Substitutions in a minibinder modeled against a Paraoerskovia marina anti-anti-sigma factor

The binder covered a largely hydrophobic surface of the Paraoerskovia marina anti-anti-sigma factor, formed by several helices and bordered by loops carrying acidic side chains. The starting design was a 65-residue minibinder with three helices. All structures and changes in binding described here were computed, and none was checked by experiment.

Target sequence: MKRVHYLGSRPGIVLREREGESVVELWGEIDISLRAEAGEVMSDAVERGLPVVLDTRKVAFMDSTGIAFLVQFVTLGRERGFSVALPDPPAAVVDVLEIVGVQGLFATGPRVIRRQSA

Starting binder sequence: SSREERRRESRERLRRLREAAGRGGEEWVEEALRFLEPGVEAFGIPPDQREILEAVVRHYAERAQ

Co-folded model of the target and the binder:
């Protein structure tokens, strides 16, 4: 089924600077066509080093590219020492995160998981 | 290919992953990493970050069993 909550909209990924945090907004259909935007946002977020909020509430569809982006963001946050939150993800995002087995990365509460013993 | 075709292919990959998840164990971990591989390649994720990603996937897959 085609995406119905956005007519005429182009999908996107942007970083919005907020006081004390970086809000990464994603919307529409997230696929490889957004690779450049994803890379820039990720680089900018790393440079800022502030808590990241992944706002996916307007995402209509996400393929492996989009999921890899979300998971990589959390992974980088753990590596570089900034928190990453994914508040109120839509079903299109939750379903894929669950079946990939990484939904626990985005559970409520502190998301940084210490398993760097290896 | 068209956007609709890419979406269909993504849904097929998800179906395979869902079947592997039903069986669990290493098969699930392998299919999850395989599912993520196109995105990892698309972003050019460095090797050290890929190792962290793999460790995270394995950690949560083990807890889900």

Substitutions were made only in the binder. Each mutant was built from and compared with the reference, meaning the best design up to that point, which was initially the starting design.

The helix 1 pair R7A and S10T was predicted to be harmless. R7 had formed a salt bridge with target E29, whereas A7 lay against target F61. Threonine, which adds a methyl group to serine, turned a marginal contact with target F61 and D63 into closer packing. A loss and a gain may have canceled, and the pair was not retained.

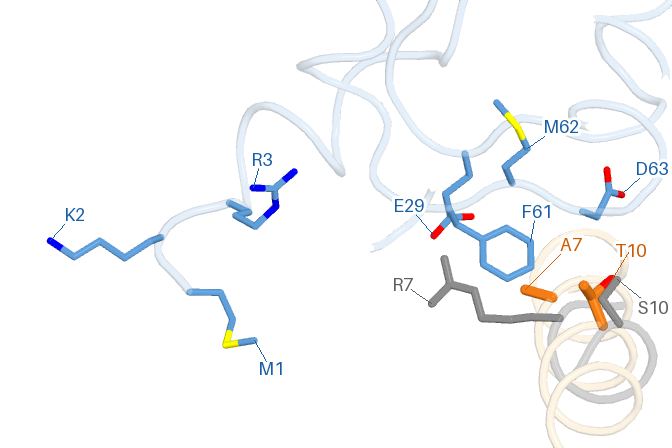
R7A and S10T near target E29, F61 and D63, with old side chains in gray, new ones in orange and target residues in blue. In every panel, a dashed line is a polar contact in that particular model; only those that persist from model to model count as bonds in the text.

I45V, in the loop between binder helices 2 and 3, made little difference in silico. Both side chains rested against target Q72, so the extra carbon of isoleucine apparently contributed little. The reference was unchanged.

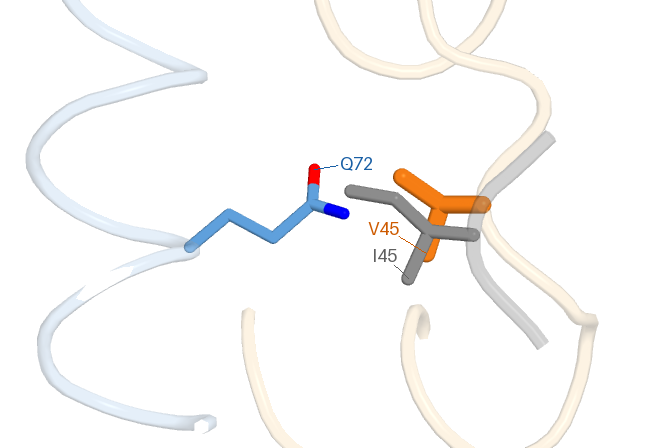
I45V beside target Q72.

L17V in helix 1 was neither favored nor disfavored by the calculation. Leucine had reached target I99 and V100, and the shorter valine reached only I99. This reduced hydrophobic contact was tolerated, but the substitution was not adopted.

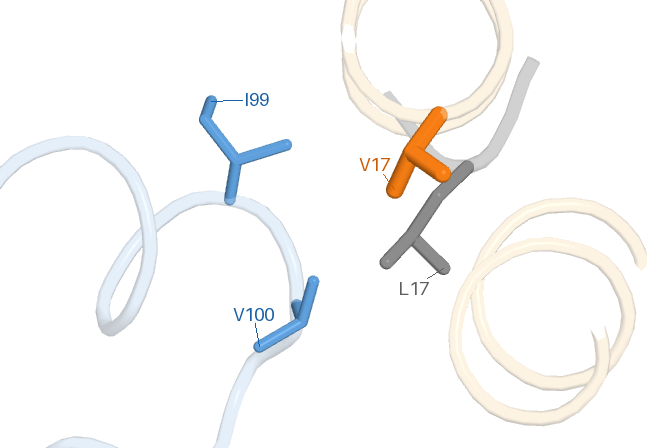
L17V with target I99 and V100.

Combining A42L in helix 2 with I52D in helix 3 gave about the same predicted binding, although the mutant could not be placed reliably on the target. A42 had touched target I32 and made a backbone hydrogen bond to target R35, while I52 had only grazed target T75 and E79. With the new contacts unknown, this was weak evidence of tolerance, and neither change was kept.

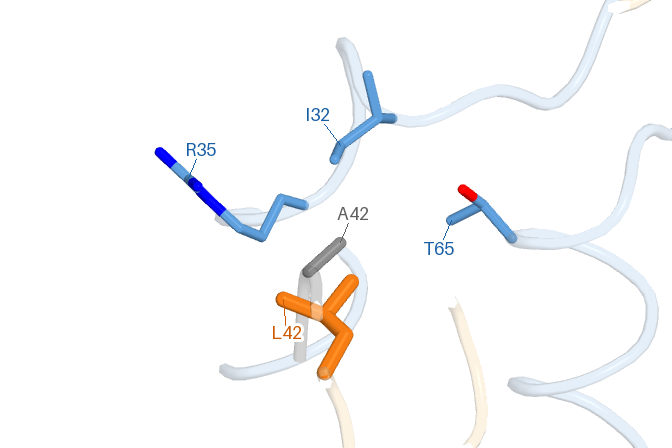
A42L near target I32, R35 and T65.

The mutant carrying I45F in the loop and Y60H in helix 3 was a far better predicted binder. Where I45 had met only target Q72, the larger aromatic ring of F45 spread over A68, V71 and Q72. Y60 had lain against target G104 and L105 and hydrogen-bonded to the G104 backbone. H60 instead bonded to the backbone of target E98 and sat against G101. Binder R18, A42 and L53 lost their packing with target I99, I32 and V71, respectively. Broader hydrophobic coverage and the relocated hydrogen bond were both plausible sources of the gain, which this mutant could not apportion. It became the reference.

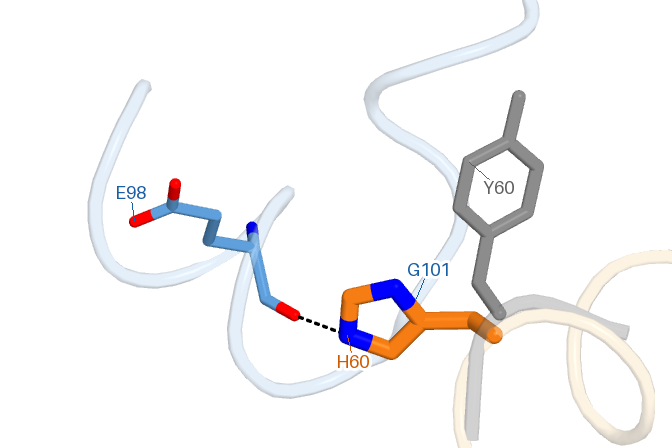
Y60H near target E98 and G101, with the old binder laid onto the new pose.

G25P, near the start of helix 2, was expected to help. Neither residue made a steady contact with the target, and nearby the contact with target I99 merely passed from binder A21 to R18. Proline restricts the backbone and is often well accommodated at the beginning of a helix, so it may have steadied the binder's own fold. The substitution was carried forward.

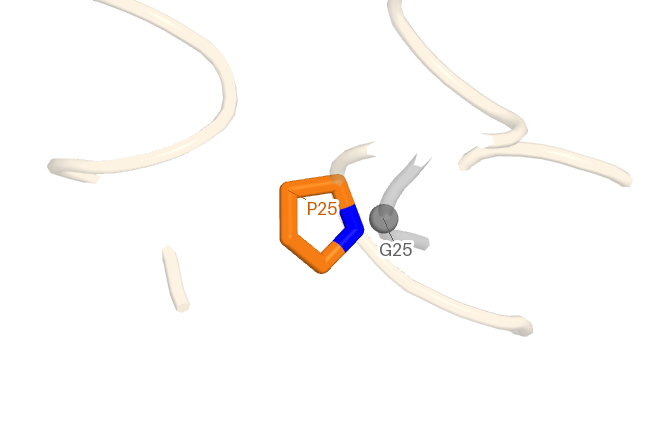
G25P, with no target residue close enough to be drawn.

R3V, V40I and L53F, one in each helix, were together strongly disfavored by the calculation. Positions 3 and 40 remained at the fringe of the interface, near target E29 and A68, respectively. F53 packed against target V71, which L53 had only brushed, but binder F45 lost V71 and binder Q49 lost target T75. The new ring may have displaced these neighbors, though the other substitutions could also have been responsible. The mutant was discarded.

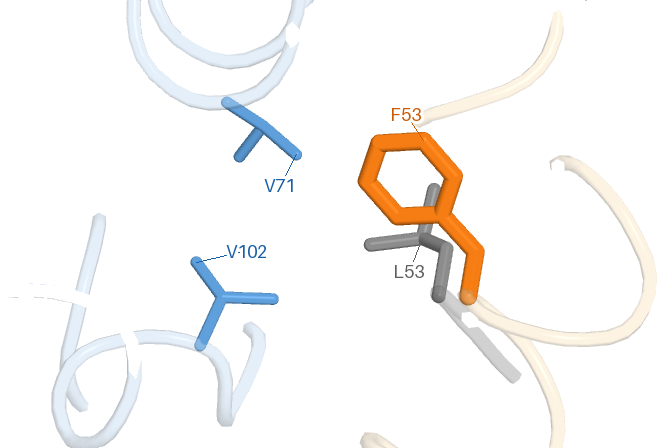
L53F with target V71 and V102.

L17W with W28H was predicted to be very harmful, and no dependable binding pose emerged. In the reference, L17 covered target I99 and V100, while W28 in helix 2 lay against I99 and hydrogen-bonded to its backbone. Tryptophan may have been too bulky at position 17, or histidine too small and polar at position 28. Neither was retained.

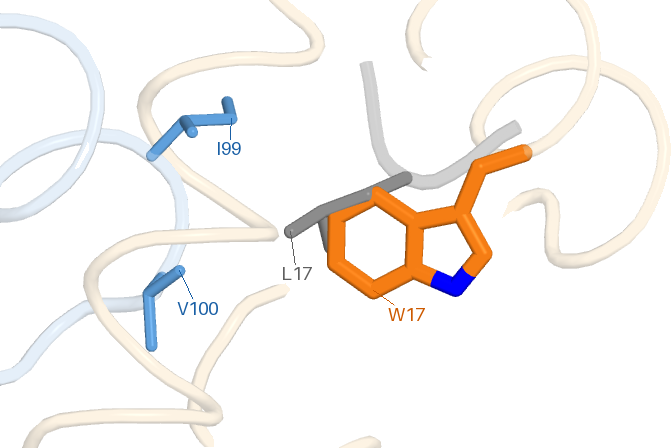
L17W near target I99 and V100, with the mutant laid onto the earlier design's pose.

V56A in helix 3 left predicted binding essentially unchanged. Alanine still reached target L105, suggesting that a small side chain sufficed in this background. New contacts appeared elsewhere, including a hydrogen bond from binder Q49 to target Q72, without a net benefit. The reference kept V56.

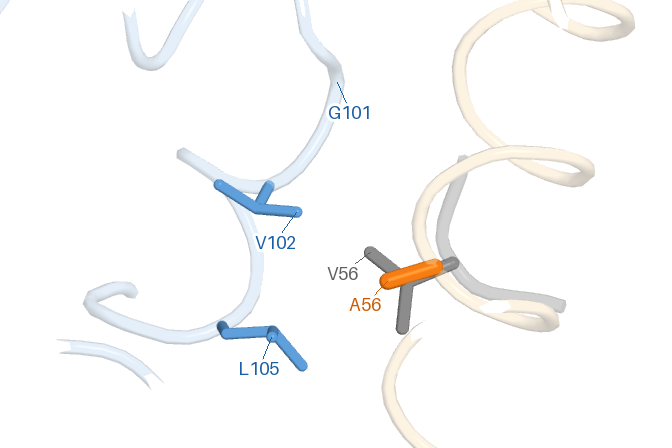
V56A near target G101, V102 and L105.

L17I performed about as well as the reference in silico. Like valine, isoleucine branches close to the backbone, and it likewise kept target I99 while losing V100. The V100 contact again seemed dispensable on its own, but leucine stayed in place.

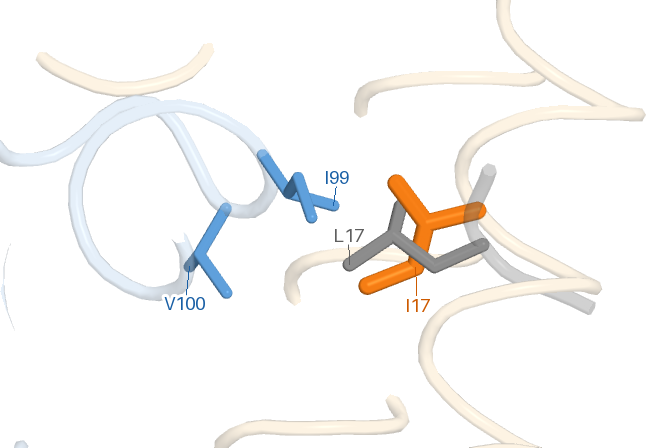
L17I with target I99 and V100.

The combination of R3K, W28R and F45L was expected to hurt considerably. K3 lost the faint contacts of R3 with target E29 and D31. R28 preserved neither the packing nor the backbone hydrogen bond that tryptophan had made with target I99, and L45 kept target Q72 but gave up A68 and V71. Binder R7 also lost target F61, while binder L53 and V56 picked up target V71 and V102. Removing two aromatic side chains from hydrophobic surfaces was a likely cause, although their separate costs were unresolved. The mutant was dropped.

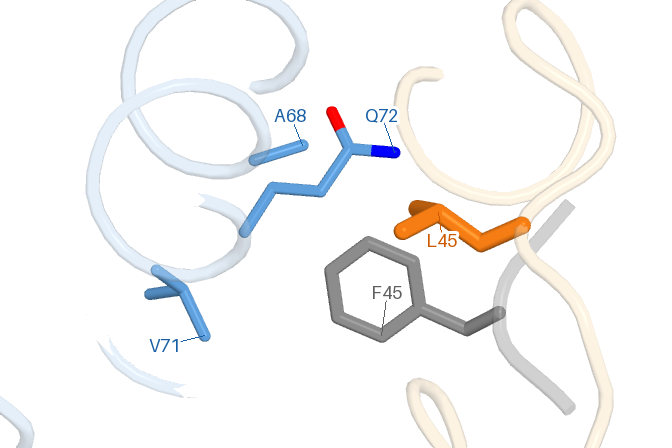
F45L with target A68, V71 and Q72.

P38E in helix 2 greatly underperformed in silico. Proline had only skimmed target S64, and glutamate made no steady contact. The larger changes were among the neighbors: binder F35 and G39 lost their backbone hydrogen bonds to target S64, and binder L36 lost target I67. New packing by binder F43, F45 and L53 did not compensate. Proline probably shaped this stretch of helix so that its backbone could meet S64, and it was kept.

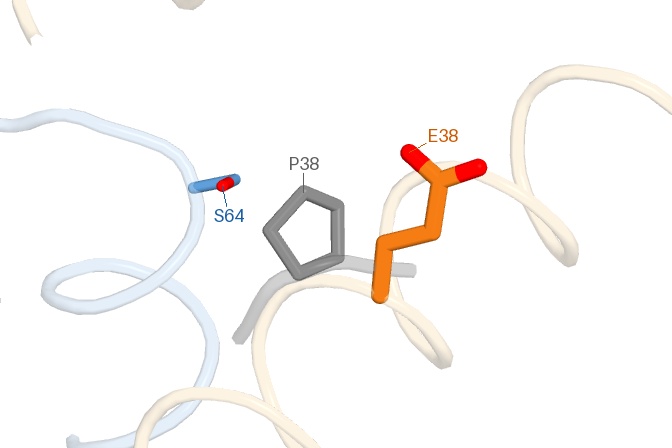
P38E beside target S64.

S10T in helix 1, together with E51R and I52V in helix 3, was favored by the calculation. T10 contacted both target F61 and D63, whereas S10 had packed only against F61. Positions 51 and 52 had no steady target contact before or after, but could have acted through the binder's charge or internal packing. Threonine's added contact could not be given the credit, since it was not tested alone and had brought no net gain alongside R7A. This mutant became the reference.

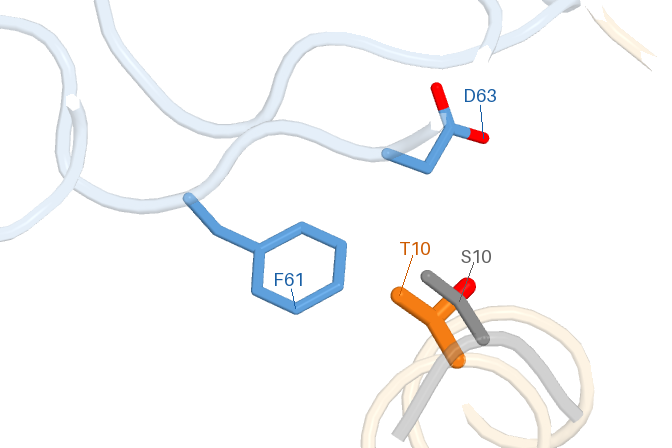
S10T with target F61 and D63.

H60Y, which restored the starting residue, produced a much poorer predicted binder. Tyrosine lay against target G101 and Q103, but lost the hydrogen bond to the E98 backbone and did not recover its original bond to G104. Elsewhere, binder R3 gained target E29 and binder R6 lost target I32. This single substitution showed that histidine mattered in the current design, probably because its compact ring placed a hydrogen-bonding nitrogen within reach of E98. H60 was retained.

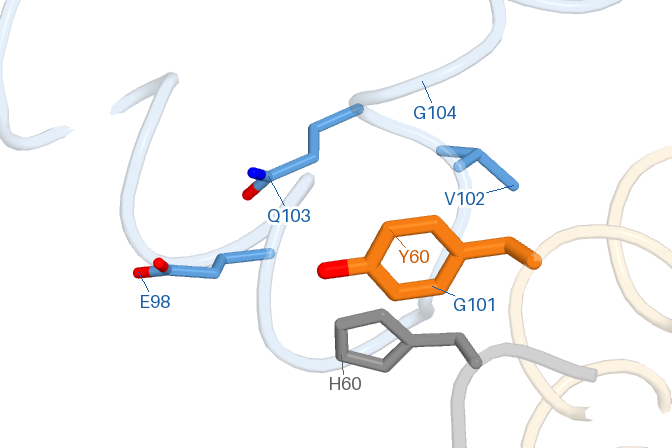
H60Y near target E98, G101, V102, Q103 and G104.

L17I, V56A and H59R were jointly predicted to be harmful. I17 lost target V100, and A56 kept target L105 but lost V102, which valine contacted in this reference. Position 59 made no steady contact with either side chain. Binder W28, F35 and R6 also lost packing with target I99, D63 and I32, respectively, although binder R3 gained a salt bridge to target E29 and binder L14 reached I99. L17I and V56A had each been tolerated earlier, so the penalty could have reflected accumulated packing losses, the changed background or H59R. The reference stood.

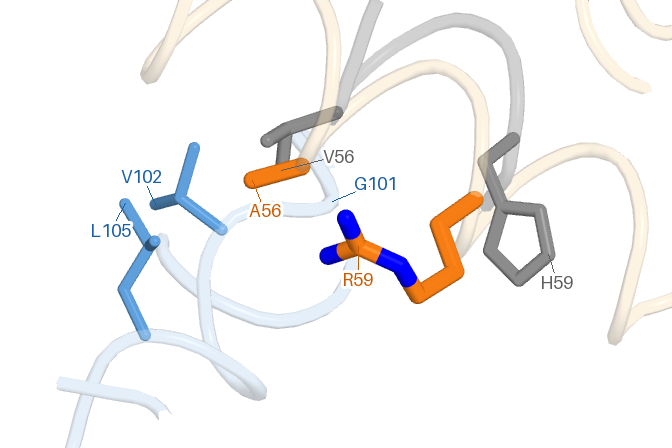
V56A and H59R near target G101, V102 and L105.

F43L in helix 2 was predicted to have little effect. F43 had spanned target A38, M42, T65, A68, F69 and Q72, with a backbone hydrogen bond to Q72. Leucine kept the packing with A68, F69 and Q72 and added target R35, while binder R6 lost target I32. A sizeable aliphatic side chain therefore seemed adequate here, but it offered no advantage and was not adopted.

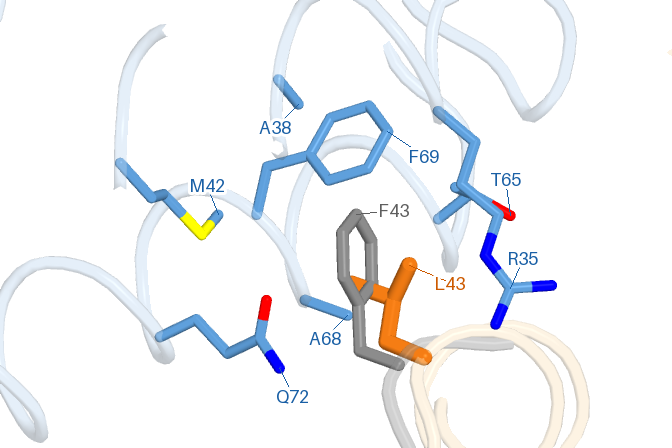
F43L among target R35, A38, M42, T65, A68, F69 and Q72.

The triple mutant R7A, R18A and F43D was heavily disfavored by the calculation, and its position on the target was uncertain. It removed the side chains that had formed the salt bridge to target E29, touched target I99 and filled the patch around target F69. Placing a charged aspartate on that mostly nonpolar patch was a plausible cause, particularly as R7A had been tolerated in an earlier pair, but it was not isolated. None of the changes was kept.

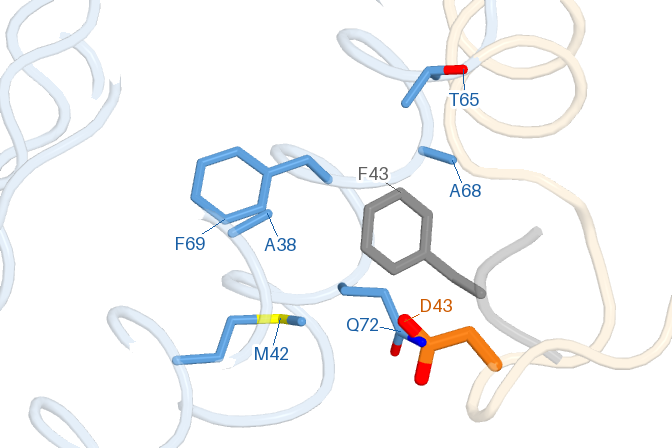
F43D near target A38, M42, T65, A68, F69 and Q72, with the mutant laid onto the earlier design's pose.

T10V, L36A and A42I together gave a far poorer predicted binder, again without a trustworthy pose. T10 had contacted target F61 and D63, L36 had covered target I67 and V100, and A42 had lightly touched target I32 and R35. Loss of the threonine hydroxyl, a gap left by the leucine or crowding by the isoleucine could each have contributed. The reference was retained.

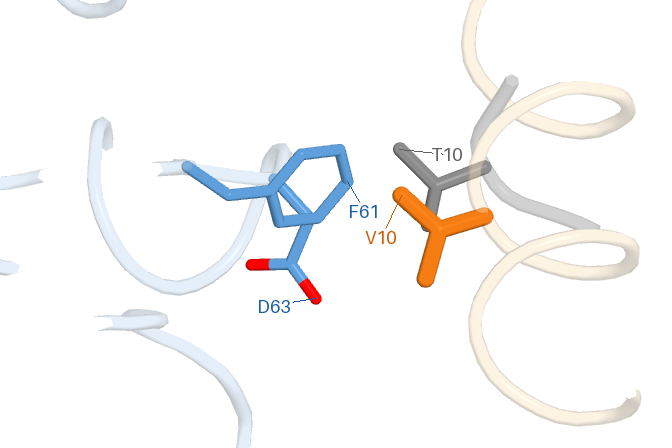
T10V with target F61 and D63.

The best design overall carried S10T, G25P, I45F, E51R, I52V and Y60H. It was a far better predicted binder than the starting design, and its interface was modeled with confidence.

Final binder sequence: SSREERRRETRERLRRLREAAGRGPEEWVEEALRFLEPGVEAFGFPPDQRRVLEAVVRHHAERAQ

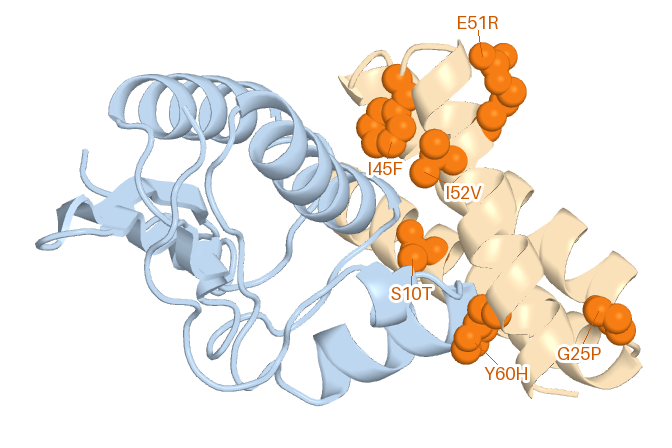
The final complex, with the target in pale blue, the binder in pale orange and side chains that differ from the start as orange spheres.

Taken together, the predictions favored hydrophobic coverage of the target's helices, supported by hydrogen bonds to its backbone. Binder L14, L17, W28, A32, F35 and L36 covered the surface formed by target I67, V96, I99 and V100, while F43 and F45 covered the region around target A68, F69, V71 and Q72. Position 17 accepted leucine, isoleucine or valine, and position 43 accepted phenylalanine or leucine. Aromatic residues at 28 and 45 appeared preferable, though that evidence came from combined substitutions. At the polar rim, binder R6 and R7 paired with target D31 and E29, and T10 lay against target F61 and D63.

Single substitutions gave the clearest support for histidine at binder position 60, bonded to the target E98 backbone, and for prolines at 25 and 38, which probably acted through backbone shape. The calculations argued against tyrosine at 60 in the improved design and against glutamate at 38. Less directly, they also cautioned against charge at 28 or 43, extra bulk at 17 or 53, shortening L36, and trimming several hydrophobic contacts at once.